# Editing a nanobody against a DUF3820 family protein

The target is a DUF3820 family protein, or possibly one domain of it, and the binder is a nanobody of 115 residues. All structures and binding effects here are computational predictions that experiments would have to confirm.

Target sequence: MELHPDPRFLIDLVNARMPYGRFEGSWLTDLPVFYLEWFERQGWPSGKLGQQLATMYEIKINGLTRLLPPLIREHRQSSSGD

Starting nanobody: EVQLVESGGGLVQAGESLRLSCAASGSISNYRIVGWYRQPPGKQREGVAAILGDEYPGYAESVKGRFAISKANAKNTVYLQMNSLRPEDTAVYYCKVLRGISSYWGQGTQVTVSS

Predicted starting complex, target first:
Amino acid sequence: MELHPDPRFLIDLVNARMPYGRFEGSWLTDLPVFYLEWFERQGWPSGKLGQQLATMYEIKINGLTRLLPPLIREHRQSSSGD
Amino acid sequence: EVQLVESGGGLVQAGESLRLSCAASGSISNYRIVGWYRQPPGKQREGVAAILGDEYPGYAESVKGRFAISKANAKNTVYLQMNSLRPEDTAVYYCKVLRGISSYWGQGTQVTVSS
């Protein structure tokens, strides 16, 4: 049980990249809905990644992606050397 | 398992206000997304308002400026304050929460706005 608000989860979410698979390296916030739907049908991965993907699925299927830009602007770390 | 109970719906005239409540089993501070959705007659269900954590509310364009979502963590309750209601706001309103990797829906409450 987490004490709330827990801004670290949301900060981590907008800084997370897919660690494997077809979209490895993509921001989780950019994953397409069809890919998130595949996880929803097969089962979410265990641990934090699964919670992050499920959160992204709920955001995208409910038309809530407009909530992300302020969170990204405020908290996404821009230190990528790629 | 999570149980959600909506209340506060009813019949009102255009221009009036209603406040919907959604009581959740367990602590709502454990839910990363809490939201209100509606299904107008003969139409697809659509998002109305949601809050990420406690700090990031968002609204559909059709309700922006008229509706306000809030959480009362001590009461395990989510609210939707609906002001300046219009006939097109007529719908069944549902609350939904995401807990961990699972989402849960309430049973719905009818809101009818007459002209």

Residues are numbered sequentially along each chain, not by an antibody scheme. The starting design lies across a largely helical surface. In CDR1, R32 meets target F9 and hydrogen-bonds to target Q51. In CDR2, L52 nestles against target L10, I59 and L67, while Y56 reaches target L10, L71 and H75. Framework Y37 hydrogen-bonds to target N62. In CDR3, K96 forms a salt bridge with target E58, and I101 rests against target W44, Q51 and A54.

Each design edits the template, meaning the best nanobody so far, and is compared with it.

## I33P, G58H and L98R

This design ranks lower than the starting template. Binder I33 and L98 both lean on target T55, and G58 grazes target L67. The variant cannot be placed reliably, so lost nonpolar contact is only a possible cause.

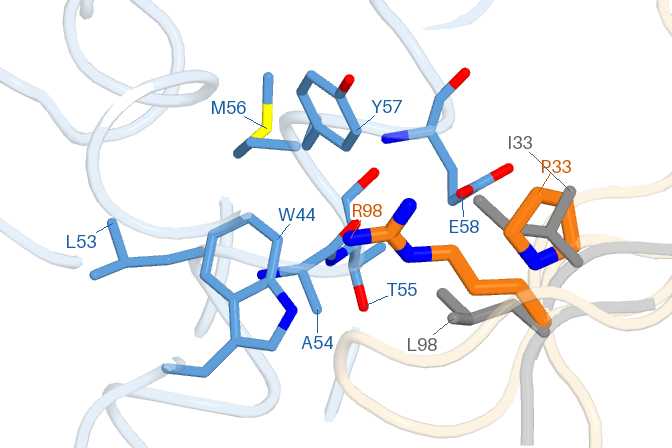
L98R and I33P near target T55 and E58, laid onto the earlier pose, with old side chains gray, new ones orange and target residues blue. Each close-up shows one of several predicted models, with close polar atoms joined by dashes; the discussion ignores those that don't recur across predictions.

## G53Y, D54T and G58D

These CDR2 edits are predicted to diminish binding. They replace glycines beside target L10 and L67, along with an aspartate against target P5. No dependable pose emerges to show which edit matters.

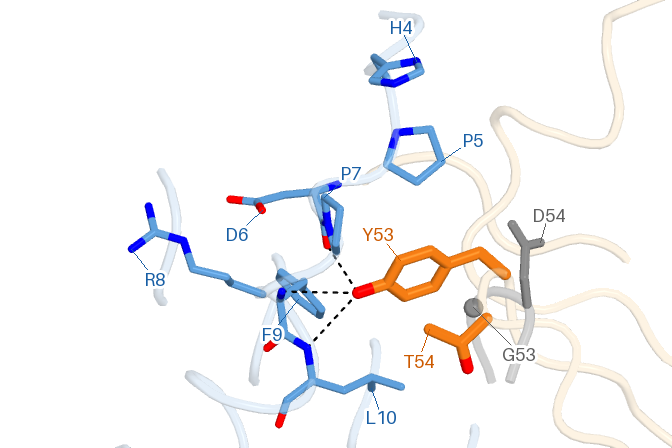
G53Y and D54T near target P5, D6 and L10.

## N30L, L52F and Y59H

The ranking is about unchanged, and the template stays. Binder F52 keeps the leucine's partners, L30 makes no lasting contact, and H59 loses a backbone hydrogen bond to target R66. The pose shifts, giving binder E46 a salt bridge to target R66 but costing Y37 its hydrogen bond to target N62. Gains and losses may cancel.

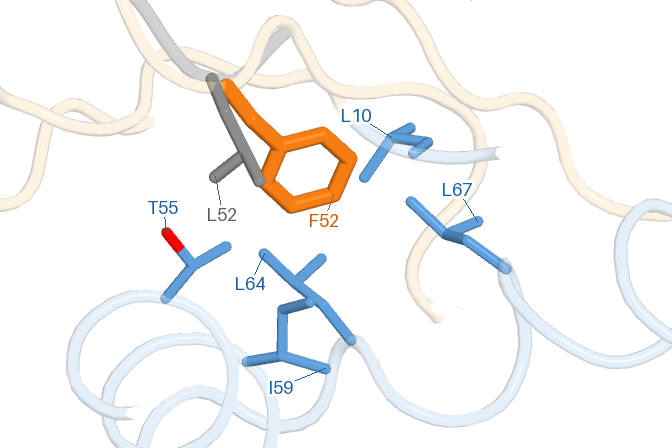
L52F among target L10, I59 and L67, with the old binder laid onto the new pose.

## R32Q, D54N, P57K and S103T

This design ranks far higher and becomes the template. Binder Q32 keeps target F9 but gives up the hydrogen bond to target Q51. N54 brushes target D6, K57 skims target L67 as proline did, and T103 trades a hydrogen bond for close contact with target E58. Binder I101 also gains target G50. Removing a negative charge near target D6 may help, but no edit is tested alone.

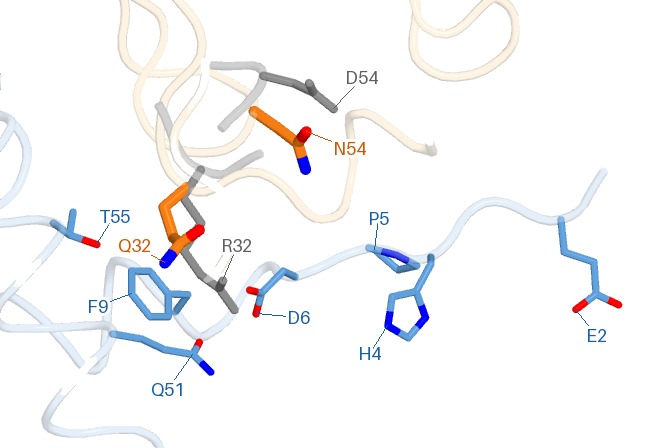
R32Q and D54N near target D6, F9 and Q51.

## G53S

Serine at this CDR2 position is predicted to diminish binding sharply. Where glycine only grazes target L10, serine contacts target P5, D6 and L10 and hydrogen-bonds to the D6 backbone, while binder L52 loses target I59. More contacts need not mean a better design: a polar group may be poorly suited to the spot beside target L10.

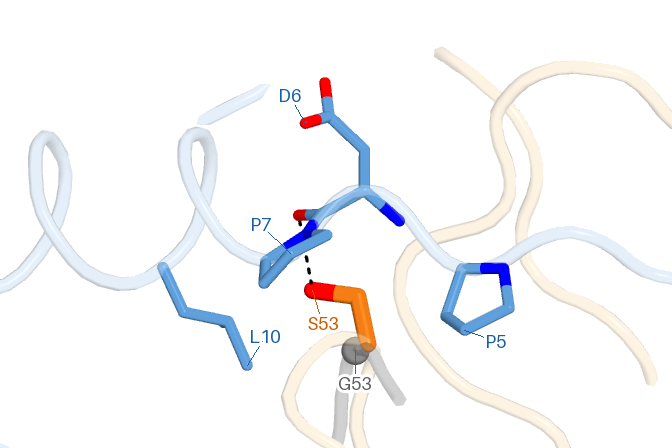
G53S beside target P5, D6 and L10.

## N30S, I33F and G58N

Together these edits rank lower. Binder S30 loses a faint contact with target H4, and the bulkier F33 leaves target T55 for N62 and L64 while keeping E58. Binder N58 meets target L64 and hydrogen-bonds to target R66 and the G63 backbone. Those bonds look useful, but their effect cannot be separated from the CDR1 changes here.

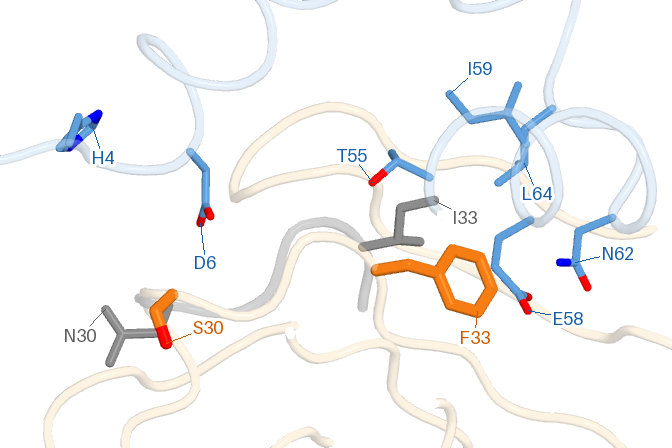
I33F and N30S with target H4, T55, E58, N62 and L64.

## S29W, G58A and L98Y

This combination ranks far lower, with no trustworthy pose. Binder L98 sits against target A54 and T55, where a tyrosine might be too large. Tryptophan also adds bulk at position 29, which had no stable contact.

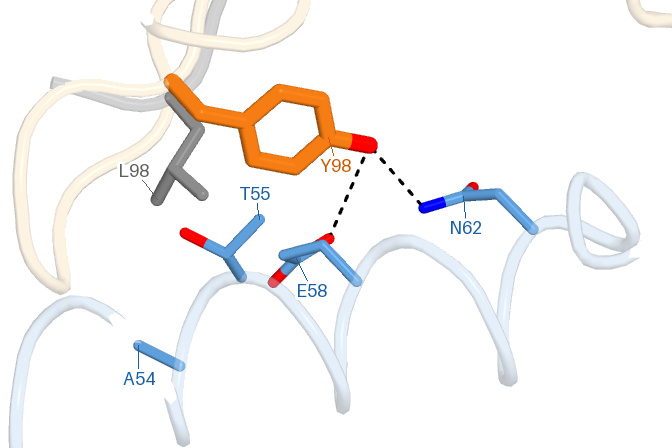
L98Y near target A54, T55 and E58.

## S29D, Q32G, A50Y and K96R

Predicted binding diminishes greatly. The edits remove the binder side chain touching target F9, enlarge a small one against target L64, and reshape the partner of target E58. Any could matter, since the variant's placement is uncertain.

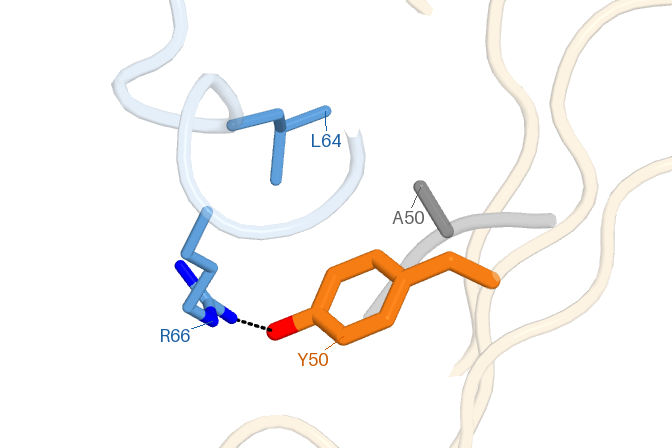
A50Y near target L64 and R66.

## I101H

This single CDR3 edit ranks far lower. Histidine touches the same target residues as isoleucine, W44, G50 and Q51, so the contacts alone do not explain the drop. A branched, nonpolar side chain probably suits this patch better than a polar ring.

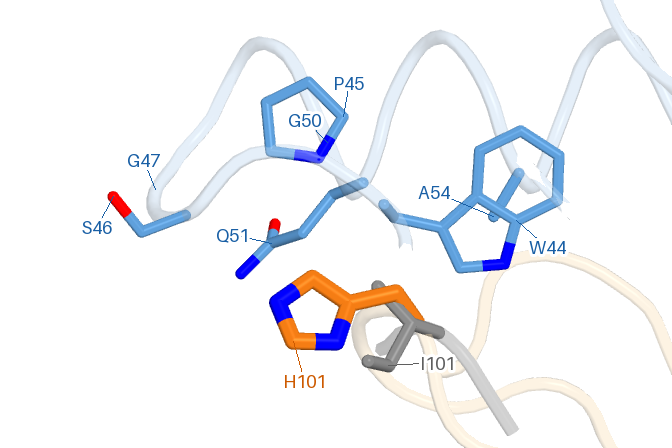
I101H against target W44, G50 and Q51.

## L52M

Methionine here is predicted to diminish binding. It retains target L10, I59 and L67, so no lost partner accounts for the result. Its flexible chain may fit this hydrophobic cluster less snugly than leucine does.

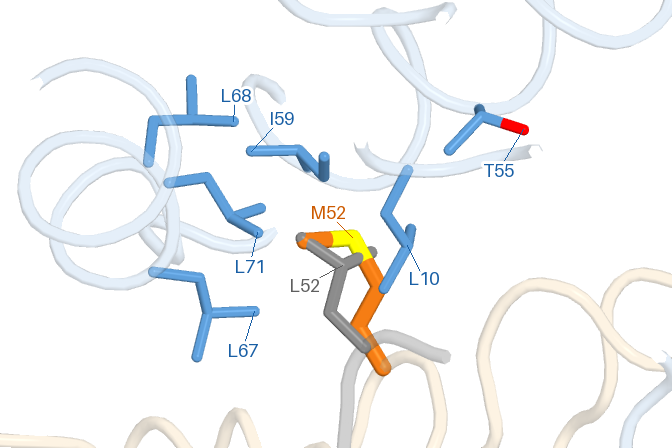
L52M among target L10, I59 and L67.

## G58A

Alanine leaves the ranking essentially level and is not carried forward. Its methyl group firms up the contact with target L67, while binder Q32 gains a hydrogen bond to target T55 and I33 reaches target L64. Since it is tolerated alone, the earlier drop with S29W and L98Y more likely involves those edits.

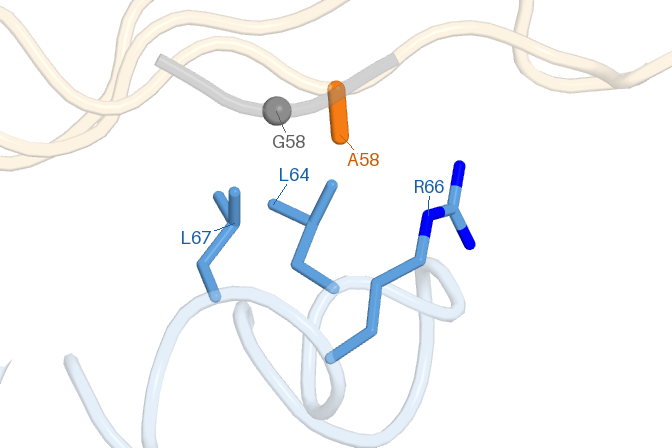
G58A beside target L64, R66 and L67.

## G53P

The proline design ranks far lower. The ring contacts target P5 and L10, binder N54 gains target P7, and binder L52 again loses target I59. Proline's restricted backbone may distort CDR2 at a cost these contacts cannot repay.

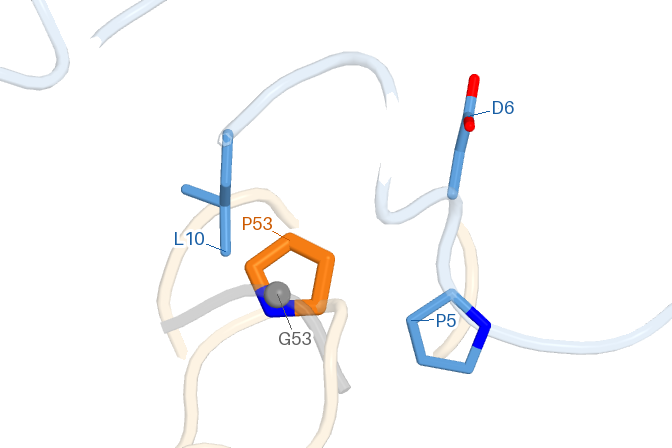
G53P beside target P5, D6 and L10.

## S29I, L52I, Y56H and G58S

A large drop in binding is predicted for this set. Binder I29 just reaches target P5, I52 swaps target L67 for L64, and H56 leaves target L10 and L71 for L67. Binder S58 hydrogen-bonds to the backbone of target G63. Poorer coverage of the target's leucines is a plausible cause.

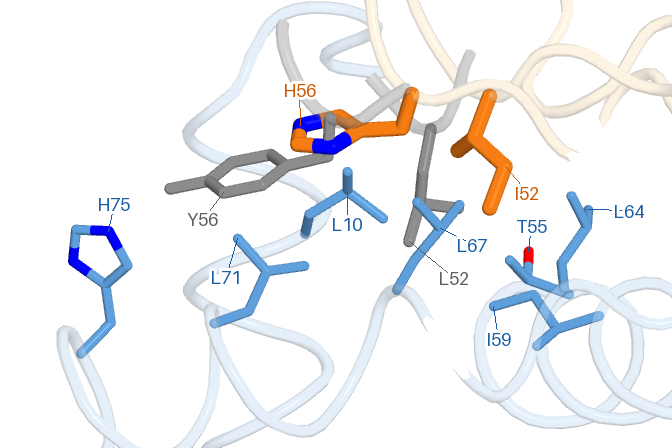
L52I and Y56H near target L10, L64, L67 and L71.

## L52F, G53A, G58L and K96L

This design ranks far lower, and its pose is unresolved. Three edits add bulk to CDR2 near target L10 and L67. The fourth removes the charge that pairs with target E58, a reasonable suspect but an unproven one.

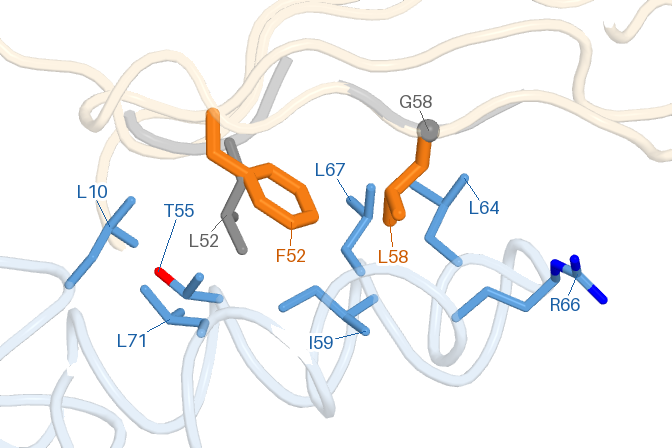
L52F and G58L near target L10 and L67, laid onto the earlier pose.

## Q32M, N54R, Y56S and T103S

These edits are predicted to diminish binding markedly. Binder M32 adds target L10, but R54 finds no stable partner and S103 scarcely reaches target E58. Binder S56 abandons target L10 and L71 and only brushes L67. Both designs that replace Y56 fare badly, suggesting that its large ring matters, though neither isolates it.

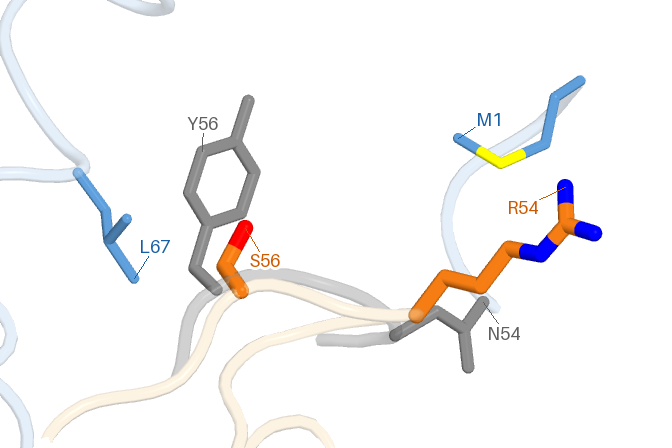
Y56S and N54R with target M1 and L67, the old binder laid onto the new pose.

## S29A, N30S and G53I

This design ranks higher and is the new template. Binder A29 now meets target P5, S30 meets target L3, and I53 lies against target F9 and L10. Binder N54 also gains target L10, and Q32 hydrogen-bonds to target T55 as I33 leaves it.

Isoleucine may offer the nonpolar surface that serine lacks without proline's constraint, although the three edits share the credit. Binder L52 loses target I59 here too, so that loss alone is unlikely to explain the G53S and G53P results.

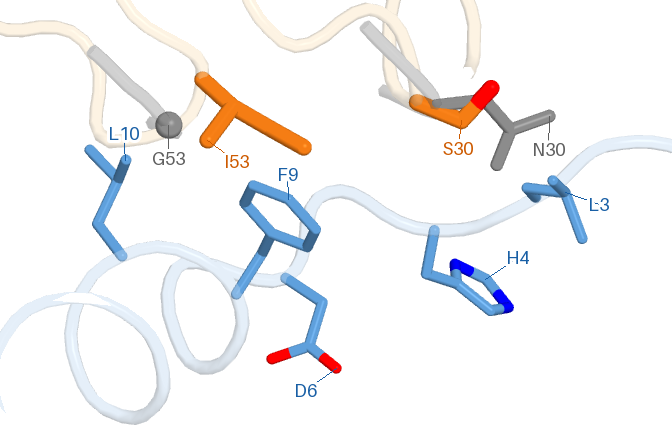
N30S and G53I near target L3, F9 and L10.

## I33V, I53L, E55G and I101T

These edits rank lower. Binder V33, L53 and T101 keep their predecessors' partners, position 55 still has no steady contact, and L52 regains target I59. The contacts leave the decline unexplained, though smaller or differently branched side chains may fit less closely.

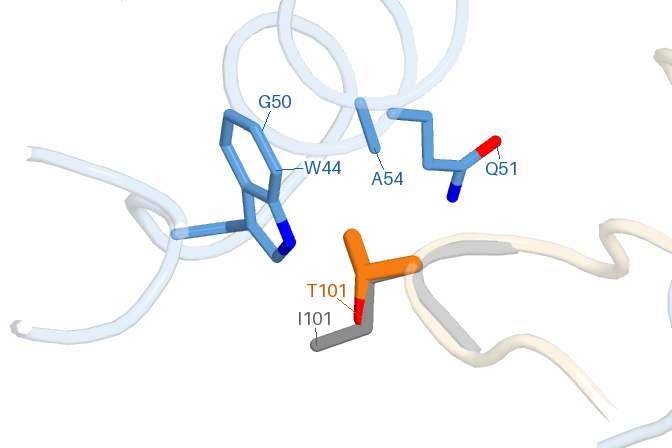
I101T against target W44, G50, Q51 and A54.

## S27M, G58R and I101L

Predicted binding diminishes steeply, and no reliable pose is found. Binder S27 had only skimmed target E2. Arginine at 58 could bring a positive charge near target R66, while leucine at 101 changes the shape presented to target W44.

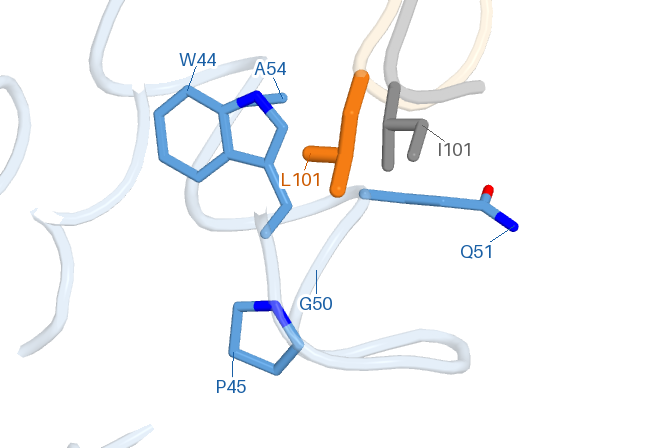
I101L near target W44 and Q51, laid onto the earlier pose.

## G58N

Asparagine alone is predicted to boost binding, and the edit is kept. Glycine only grazes target L64 and L67, whereas asparagine settles against both and hydrogen-bonds to target R66. Its neutral amide seems suited to this boundary between leucines and a charge. The gain comes even though binder A29 and S30 lose target P5 and L3. G58N appeared earlier in a lower-ranked design, suggesting that I33F or the different template masked its value.

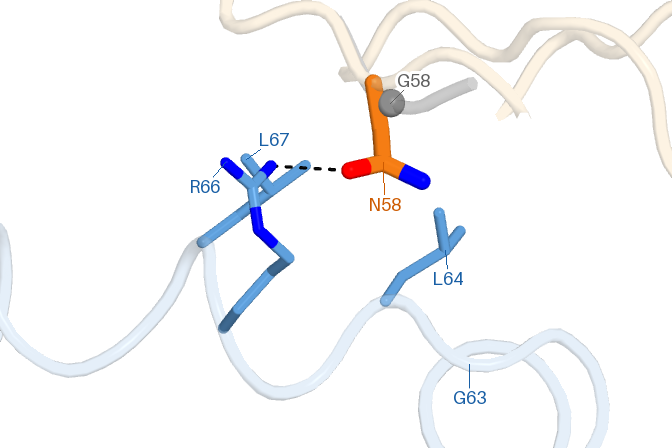
G58N beside target L64, R66 and L67.

## The resulting nanobody

The G58N design is the best overall, ranking far higher than the start, with a confidently predicted interface. It carries S29A, N30S, R32Q, G53I, D54N, P57K, G58N and S103T.

Final sequence: EVQLVESGGGLVQAGESLRLSCAASGSIASYQIVGWYRQPPGKQREGVAAILINEYKNYAESVKGRFAISKANAKNTVYLQMNSLRPEDTAVYYCKVLRGISTYWGQGTQVTVSS

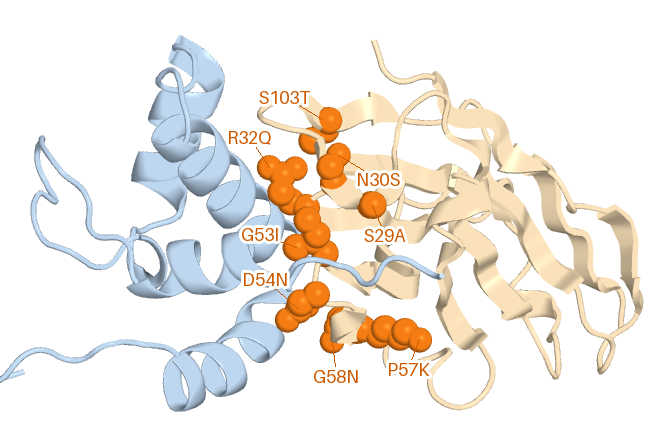
The final complex, with the target pale blue, the binder pale orange and side chains that differ from the start as orange spheres.

## What this target wants from a binder

The predictions favor hydrophobic coverage of target L10, L64, L67 and L71 by CDR2, using a small A50, branched L52 and I53, and aromatic Y56. In CDR3, they favor isoleucine at 101 against target W44, G50, Q51 and A54, with L98 alongside on target A54 and T55.

Polar groups complete the modelled interface. Binder N58 hydrogen-bonds to target R66, Q32 to target T55, and Y37 to target N62. Binder K96 pairs with target E58, which I33 and T103 also touch. Binder K64 remains close to target R66, a possible source of repulsion.

The clearest edits to avoid, each tested alone, are serine or proline at 53, histidine at 101 and methionine at 52. Combined edits also argue, less directly, against shrinking Y56, enlarging A50 or L98, and replacing K96. Overall, the predictions favor side chains that match the local shape and polarity over those that simply add contacts.